Researcher: What is the target, and where is its site?

Modeller: It is a peptidase from Halopseudomonas xinjiangensis, possibly just one domain of it. The site is mostly helical, with neighbouring loop and strand residues. Every structure and every gain, loss or tie discussed here is computed, not measured.

Researcher: The target sequence is MRCALLGALFCWPAFTYAGRDIGQDEALRLVEQGTIESLNVLIADALERFPGRFLQAELELDDGRYIYEIEIVTQERRVMELEYDAATRELLDVDEDD

The starting binder, a 76-residue minibinder, is SEEREKLIKFLLLEFAALAKRAKNPEEVEEKYNEISAALRKIFGDDDDDVDEAIKEMKKIMKKEIKKLEKEAEEEQ

Predicted structure:
Amino acid sequence: MRCALLGALFCWPAFTYAGRDIGQDEALRLVEQGTIESLNVLIADALERFPGRFLQAELELDDGRYIYEIEIVTQERRVMELEYDAATRELLDVDEDD
Amino acid sequence: SEEREKLIKFLLLEFAALAKRAKNPEEVEEKYNEISAALRKIFGDDDDDVDEAIKEMKKIMKKEIKKLEKEAEEEQ
Repeated sequence: MRCALLGALFCWPAFTYAGRDIGQDEALRLVEQGTIESLNVLIADALERFPGRFLQAELELDDGRYIYEIEIVTQERRVMELEYDAATRELLDVDEDD
Repeated sequence: SEEREKLIKFLLLEFAALAKRAKNPEEVEEKYNEISAALRKIFGDDDDDVDEAIKEMKKIMKKEIKKLEKEAEEEQ
């Protein structure tokens, strides 16, 4: 049996930390407690800014903040991703998905 | 689709949670109107699943309003 010790270096991707996704049950508890705003308020705001159709929403805990990530497709067929501070309703970021 | 059904169910449960927190019947009605309007805006007016969710929300609203009115009478 030969153990081939390779001098080959594996290029390891430097991605080990991402925000934690929060499931629906925990999200509901956070809304009930008043820790975060209700999702419907943020979806309504997103569609007012970018008229179109709602695609998806996720709630994450990232660096001590609750973040709603809302994706919509605009009437111009652009996919937009909006990030909100879930506690304050502040719009933090808007990106167009490629 | 599965994602659509998940959102409809989440907003129904979100209403149920907010209705239980309400301090008066007017607040329950406000949350009902807000969430039912959101469901219609997101999914359209002619959607059977949305219609069923709104019917369930109305049932919950009537129950919570009756509970709040009973509590107010007992405190007087």

Substitutions are at binder positions, and each candidate is compared with the reference, the best design so far. Does changing phenylalanine 10 to valine and leucine 13 to tryptophan damage the interface?

Modeller: Yes, binding likely suffers. Both lie in the first helix, where one ring is removed and another added. Neither the start nor this candidate has a reliable pose, so contacts cannot explain the decline.

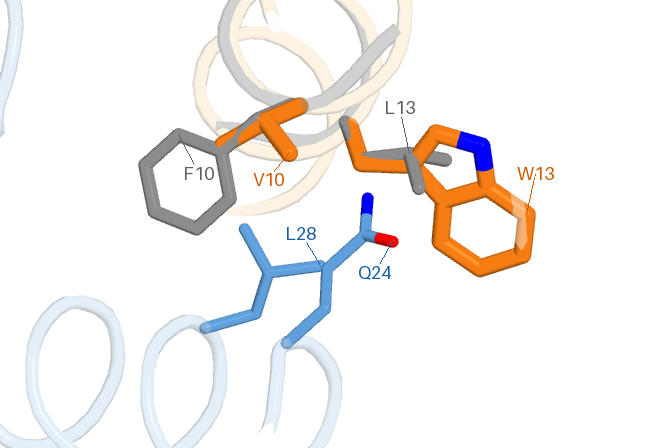
Phenylalanine 10 to valine and leucine 13 to tryptophan near target Gln24 and Leu28, with old side chains gray, new ones orange and target residues blue. Throughout, dashed lines are the polar contacts of just the one model drawn; the description keeps to bonds found in a majority of the models.

Researcher: Is glutamate 3 to threonine enhancing, neutral or detrimental?

Modeller: Neutral, as predicted. Removing this charge near the beginning of the first helix leaves the placement uncertain, and the start remains the reference.

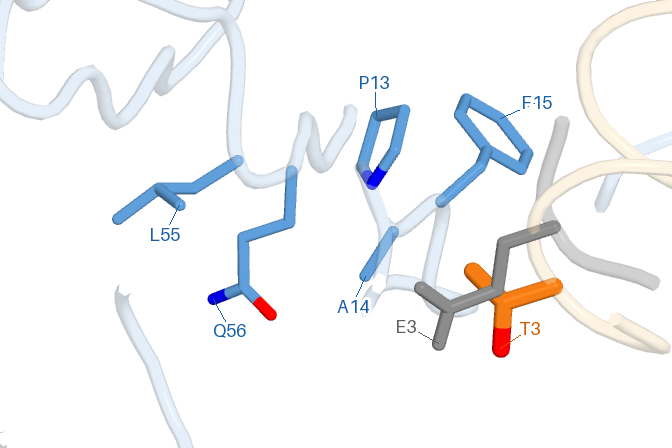
Glutamate 3 to threonine, with target Phe15, Leu55 and Gln56.

Researcher: What's the binding outcome of leucine 11 to methionine, glutamate 14 to aspartate and isoleucine 35 to methionine?

Modeller: A predicted reduction. The first helix gets a more flexible side chain and a shorter acid, and the second also gains flexibility. There is still no trustworthy pose to explain it.

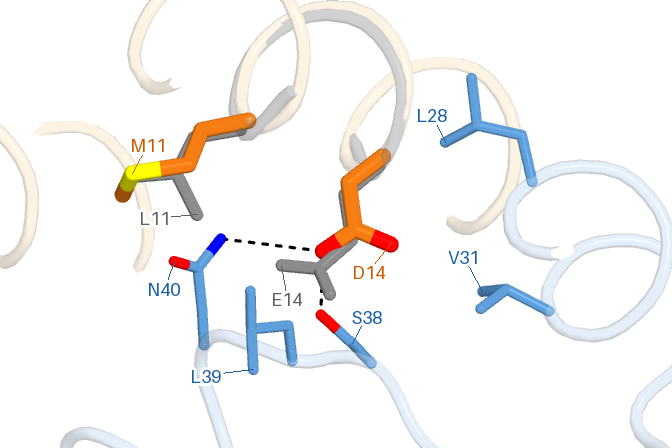
Leucine 11 to methionine and glutamate 14 to aspartate, with target Ser38, Leu39 and Asn40.

Researcher: Does isoleucine 35 to valine harm the interface?

Modeller: No, it likely benefits binding greatly. A well-defined pose appears, with binder Val35 in the second helix resting against target Asn40. Valine is one carbon smaller and may let the helix seat better, though that contact hardly explains so large a gain. This becomes the reference.

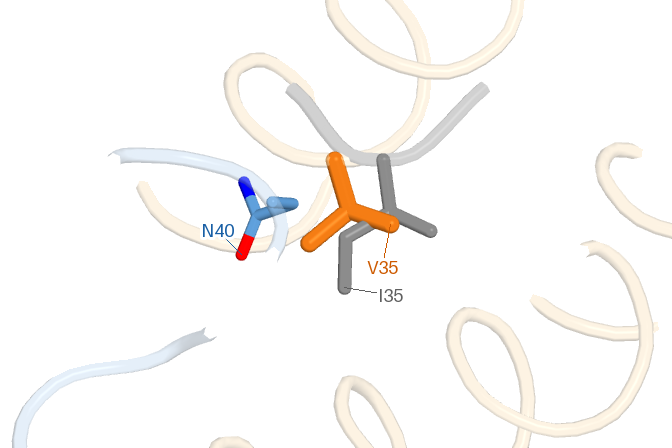
Isoleucine 35 to valine, with target Asn40.

Researcher: How would you classify arginine 21 to methionine?

Modeller: Detrimental, by prediction. Binder Arg21, in the first helix, hydrogen-bonds to the backbone of target Val31 and lies against Glu32 and Gly34. Methionine keeps only the Glu32 contact, and probably misses arginine's hydrogen-bond donors and its positive charge beside that acid.

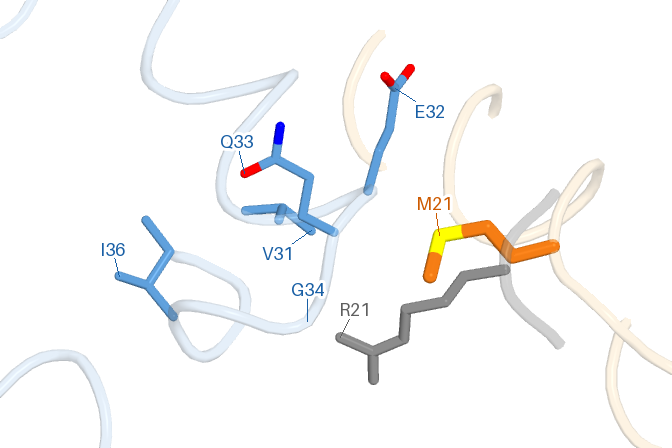
Arginine 21 to methionine, with target Val31, Glu32 and Gly34.

Researcher: What comes of leucine 18 to isoleucine with lysine 20 to asparagine?

Modeller: A large predicted reduction, and the pose becomes unreliable. In the reference's first helix, Leu18 meets target Val31 and Ser38, and Lys20 meets target Glu32. Altered branching could spoil the former fit, and a short, uncharged side chain the latter, but their effects cannot be separated.

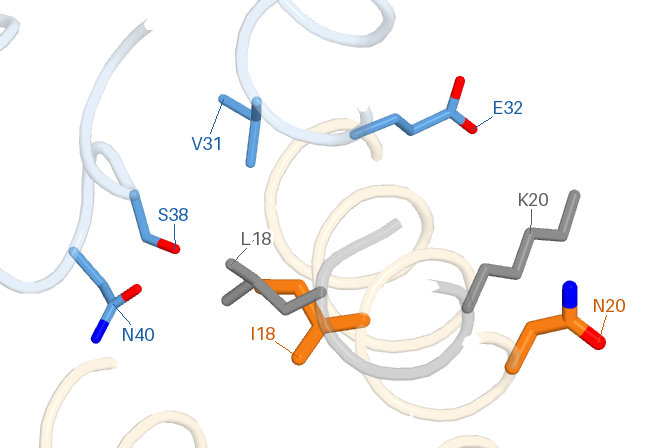
Leucine 18 to isoleucine and lysine 20 to asparagine, with target Val31, Glu32 and Ser38.

Researcher: Would leucine 11 to histidine damage the interface?

Modeller: Yes, binding likely suffers badly. Binder Leu11 sits against target Asn40, and with histidine no dependable pose remains. A flat, polar ring apparently cannot replace the aliphatic side chain, even beside a polar partner.

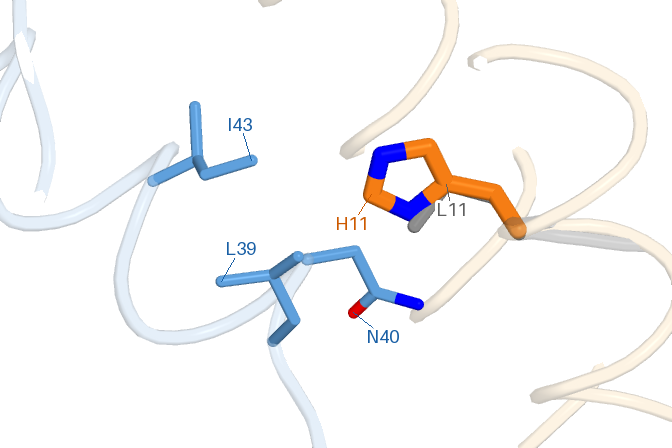
Leucine 11 to histidine, with target Leu39, Asn40 and Ile43.

Researcher: How do you classify valine 35 to isoleucine, alanine 53 to valine and lysine 66 to glutamate together?

Modeller: As detrimental to predicted affinity. Binder positions 53 and 66, in the third helix, have no lasting target contact before or after, while Ile35 only grazes target Asn40. Binder Glu14 gives up its Leu39 contact and its hydrogen bond to the Asn40 backbone, and Leu18 leaves Ser38. New contacts, from binder Leu7 to Ile43, Glu14 to Ser38 and Arg21 to the Glu32 backbone, evidently fail to compensate. This fits a preference for valine at 35 without isolating it.

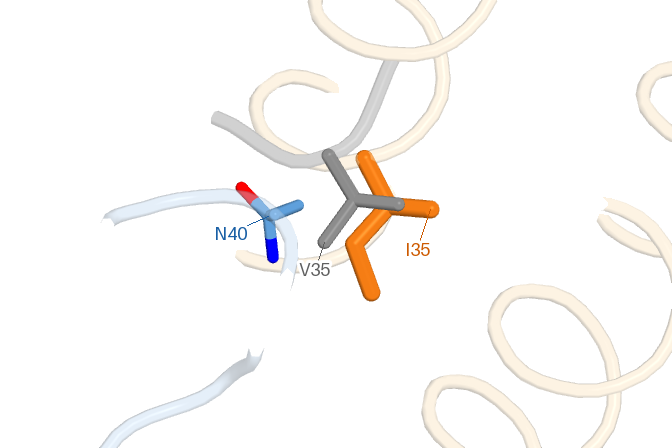
Valine 35 to isoleucine, with target Asn40.

Researcher: What's the outcome of arginine 21 to isoleucine?

Modeller: A reduction in modelled binding. Like methionine, isoleucine retains target Glu32 but loses Gly34 and the hydrogen bond to Val31. The binder also moves, and its Leu18 parts from target Ser38. Hydrophobic bulk seems a poor substitute for arginine's polar reach.

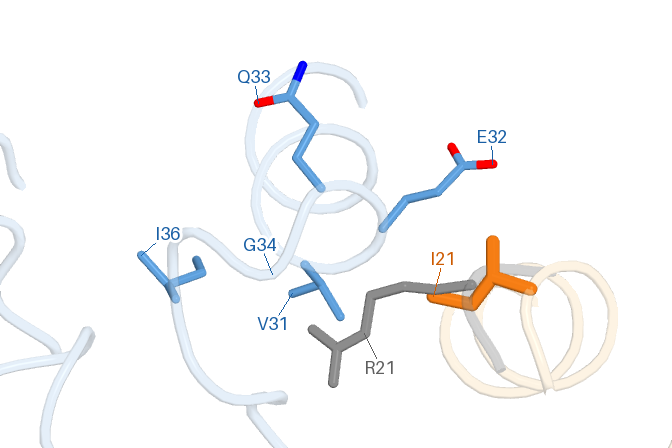
Arginine 21 to isoleucine, with target Val31, Glu32 and Gly34.

Researcher: Does leucine 7 to lysine with leucine 11 to arginine hurt the interface?

Modeller: Yes, binding likely suffers severely, and the placement turns uncertain. These first-helix leucines touch target Phe54 and Asn40, respectively. Charged side chains are costly to bury, which may be the cause, though neither is tested alone.

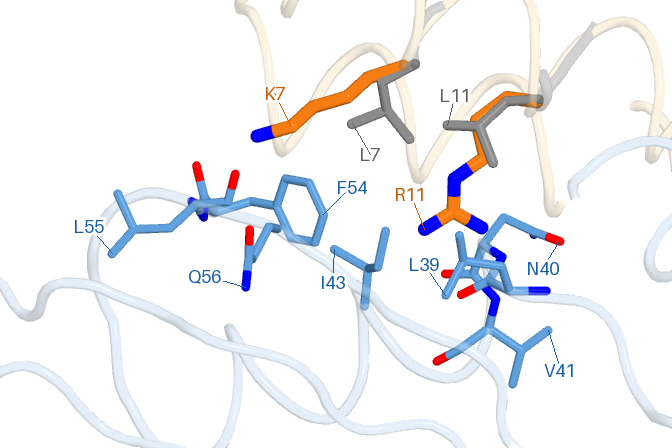
Leucine 7 to lysine and leucine 11 to arginine, with target Asn40, Ile43 and Phe54.

Researcher: Is arginine 40 to lysine with lysine 41 to arginine enhancing, neutral or detrimental?

Modeller: Enhancing, according to the predictions. Both are in the second helix, where position 40 makes no consistent target contact either way. Binder Arg41 keeps lysine's contact with target Leu47 and, in a shifted pose, adds a hydrogen bond to the Gly52 backbone. Its longer reach plausibly helps, although the substitutions come together. Both enter the reference.

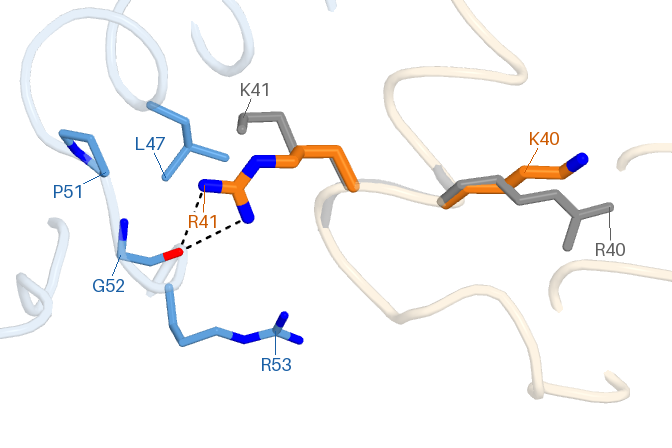
Arginine 40 to lysine and lysine 41 to arginine, with target Leu47 and Gly52.

Researcher: What does phenylalanine 43 to tyrosine do to binding?

Modeller: A reduction is expected. Neither ring at this second-helix position stays in touch with the target. The pose moves, but direct contacts do not explain the loss.

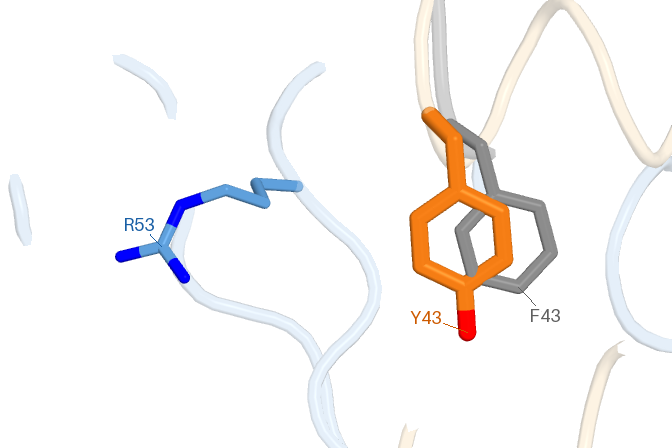
Phenylalanine 43 to tyrosine, with target Arg53.

Researcher: Does alanine 38 to valine damage the interface?

Modeller: No, it likely benefits binding. Binder Ala38, in the second helix, touches target Asn40. Valine also reaches Ile43 as the pose adjusts, suggesting room for a little more hydrophobic bulk. This is now the reference.

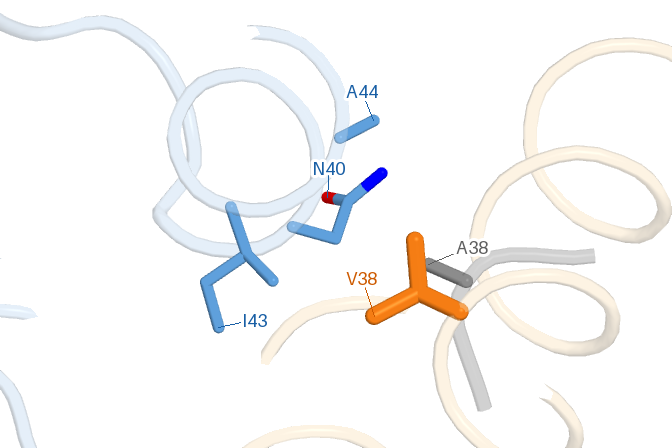
Alanine 38 to valine, with target Asn40 and Ile43.

Researcher: How would you classify leucine 68 to valine?

Modeller: Neutral in the predictions. Neither side chain at this third-helix position engages the target, and the reference stands.

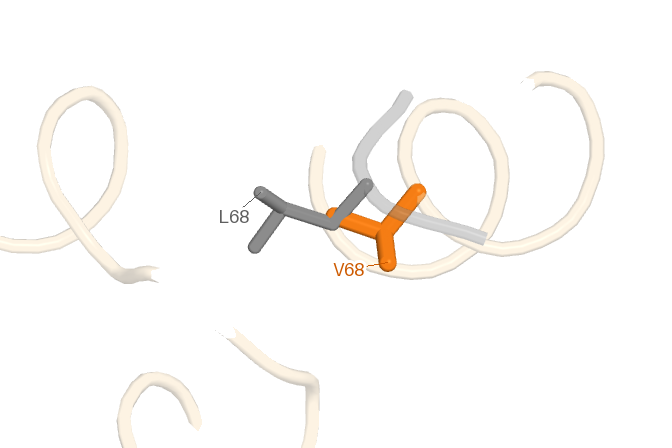
Leucine 68 to valine, with no target residue close enough to draw.

Researcher: What's the binding outcome of glutamate 14 to alanine?

Modeller: A steep predicted reduction. Binder Glu14 lies against target Ser38 and Leu39 and hydrogen-bonds to the backbone of Leu39 and Asn40. A carboxylate suits the exposed backbone amides at the start of a helix. Alanine cannot accept those bonds, and the defined pose disappears, suggesting that Glu14 is an anchor.

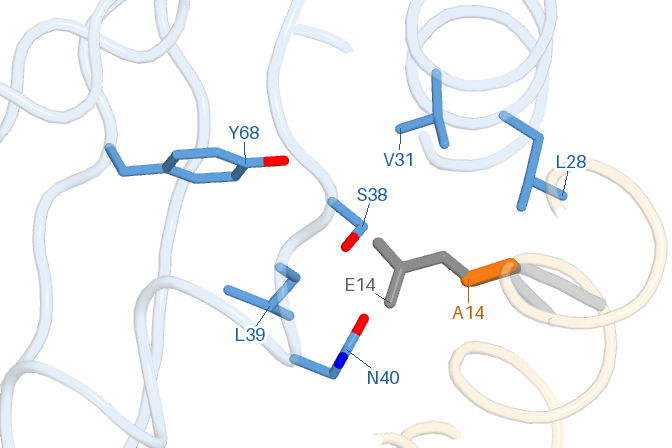
Glutamate 14 to alanine, with target Ser38, Leu39 and Asn40.

Researcher: Would leucine 7 to lysine with glutamate 34 to arginine harm the interface?

Modeller: Yes, binding likely suffers greatly. Yet binder Lys7 keeps target Phe54 and adds a hydrogen bond to the Leu55 backbone. In the second helix, Arg34 presses against target Asn40 and Val41, which glutamate only brushes, and binder Glu14 gains a hydrogen bond to Asn40. The contacts do not explain the loss, though partly burying positive charges might.

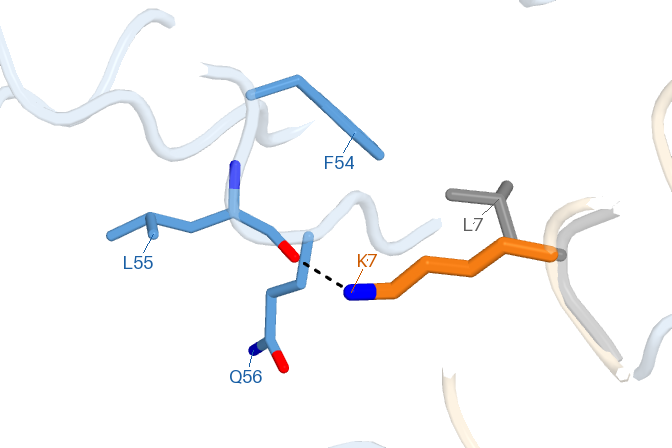
Leucine 7 to lysine, with target Phe54 and Leu55.

Researcher: How do you classify leucine 7 to methionine, isoleucine 42 to leucine and phenylalanine 43 to tyrosine?

Modeller: Enhancing, as computed. Binder Met7 keeps target Phe54 and also reaches Leu39, as suits a long, flexible, nonpolar side chain. Binder Leu42 retains isoleucine's contacts with target Ile43 and Phe54. Tyr43 still has no stable target contact and is unfavorable alone in an earlier reference, so the gain may come from the other two. All three carry forward.

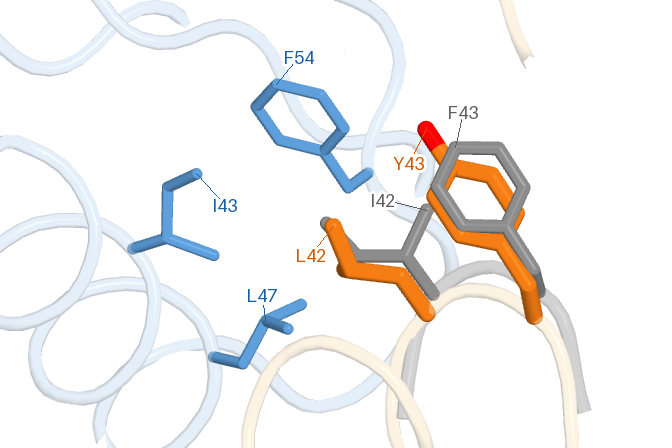
Isoleucine 42 to leucine and phenylalanine 43 to tyrosine, with target Ile43, Leu47 and Phe54.

Researcher: Which design is best overall?

Modeller: That last candidate, with Met7, Val35, Val38, Lys40, Arg41, Leu42 and Tyr43. It has a confidently modelled interface and is predicted to bind far better than the start.

Its sequence is SEEREKMIKFLLLEFAALAKRAKNPEEVEEKYNEVSAVLKRLYGDDDDDVDEAIKEMKKIMKKEIKKLEKEAEEEQ

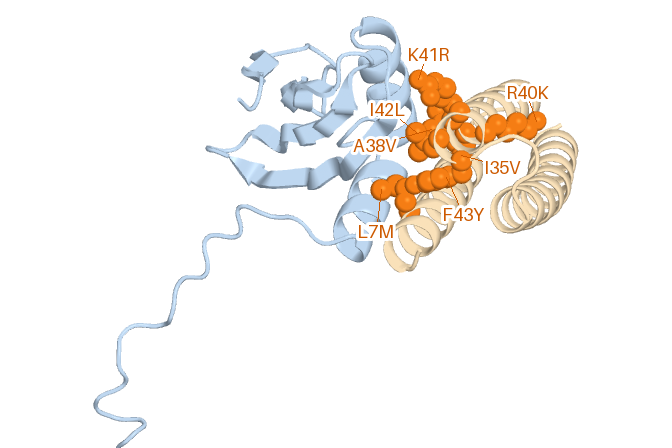
The final complex, with the target pale blue, the binder pale orange and side chains differing from the start as orange spheres.

Researcher: What does this target want from a binder?

Modeller: The predictions favor two helices meeting around target Leu39 and Asn40. Binder Glu14 bonds to the backbone there, while aliphatic Leu11 and compact Val35 and Val38 surround Asn40.

Nonpolar side chains extend the interface. Binder Met7 and Leu42 cover target Phe54 and reach Leu39 and Ile43, respectively. Binder Phe10 lies against target Gln24, Ala27, Leu28 and Leu39, with Leu13 on Leu28 and Leu18 on Val31 and Ser38.

Long, basic side chains suit the edges. Binder Lys20 and Arg21 join Ala17 at target Glu32, although Arg21's earlier backbone bond is absent from the final model. Binder Arg41 crosses target Leu47 to bond with the Gly52 backbone.

The predictions argue against truncating binder Glu14, putting histidine at 11 or making 21 hydrophobic. Less certainly, since the evidence comes from combined substitutions, they disfavor positive charges at 7, 11 and 34, even where these add contacts.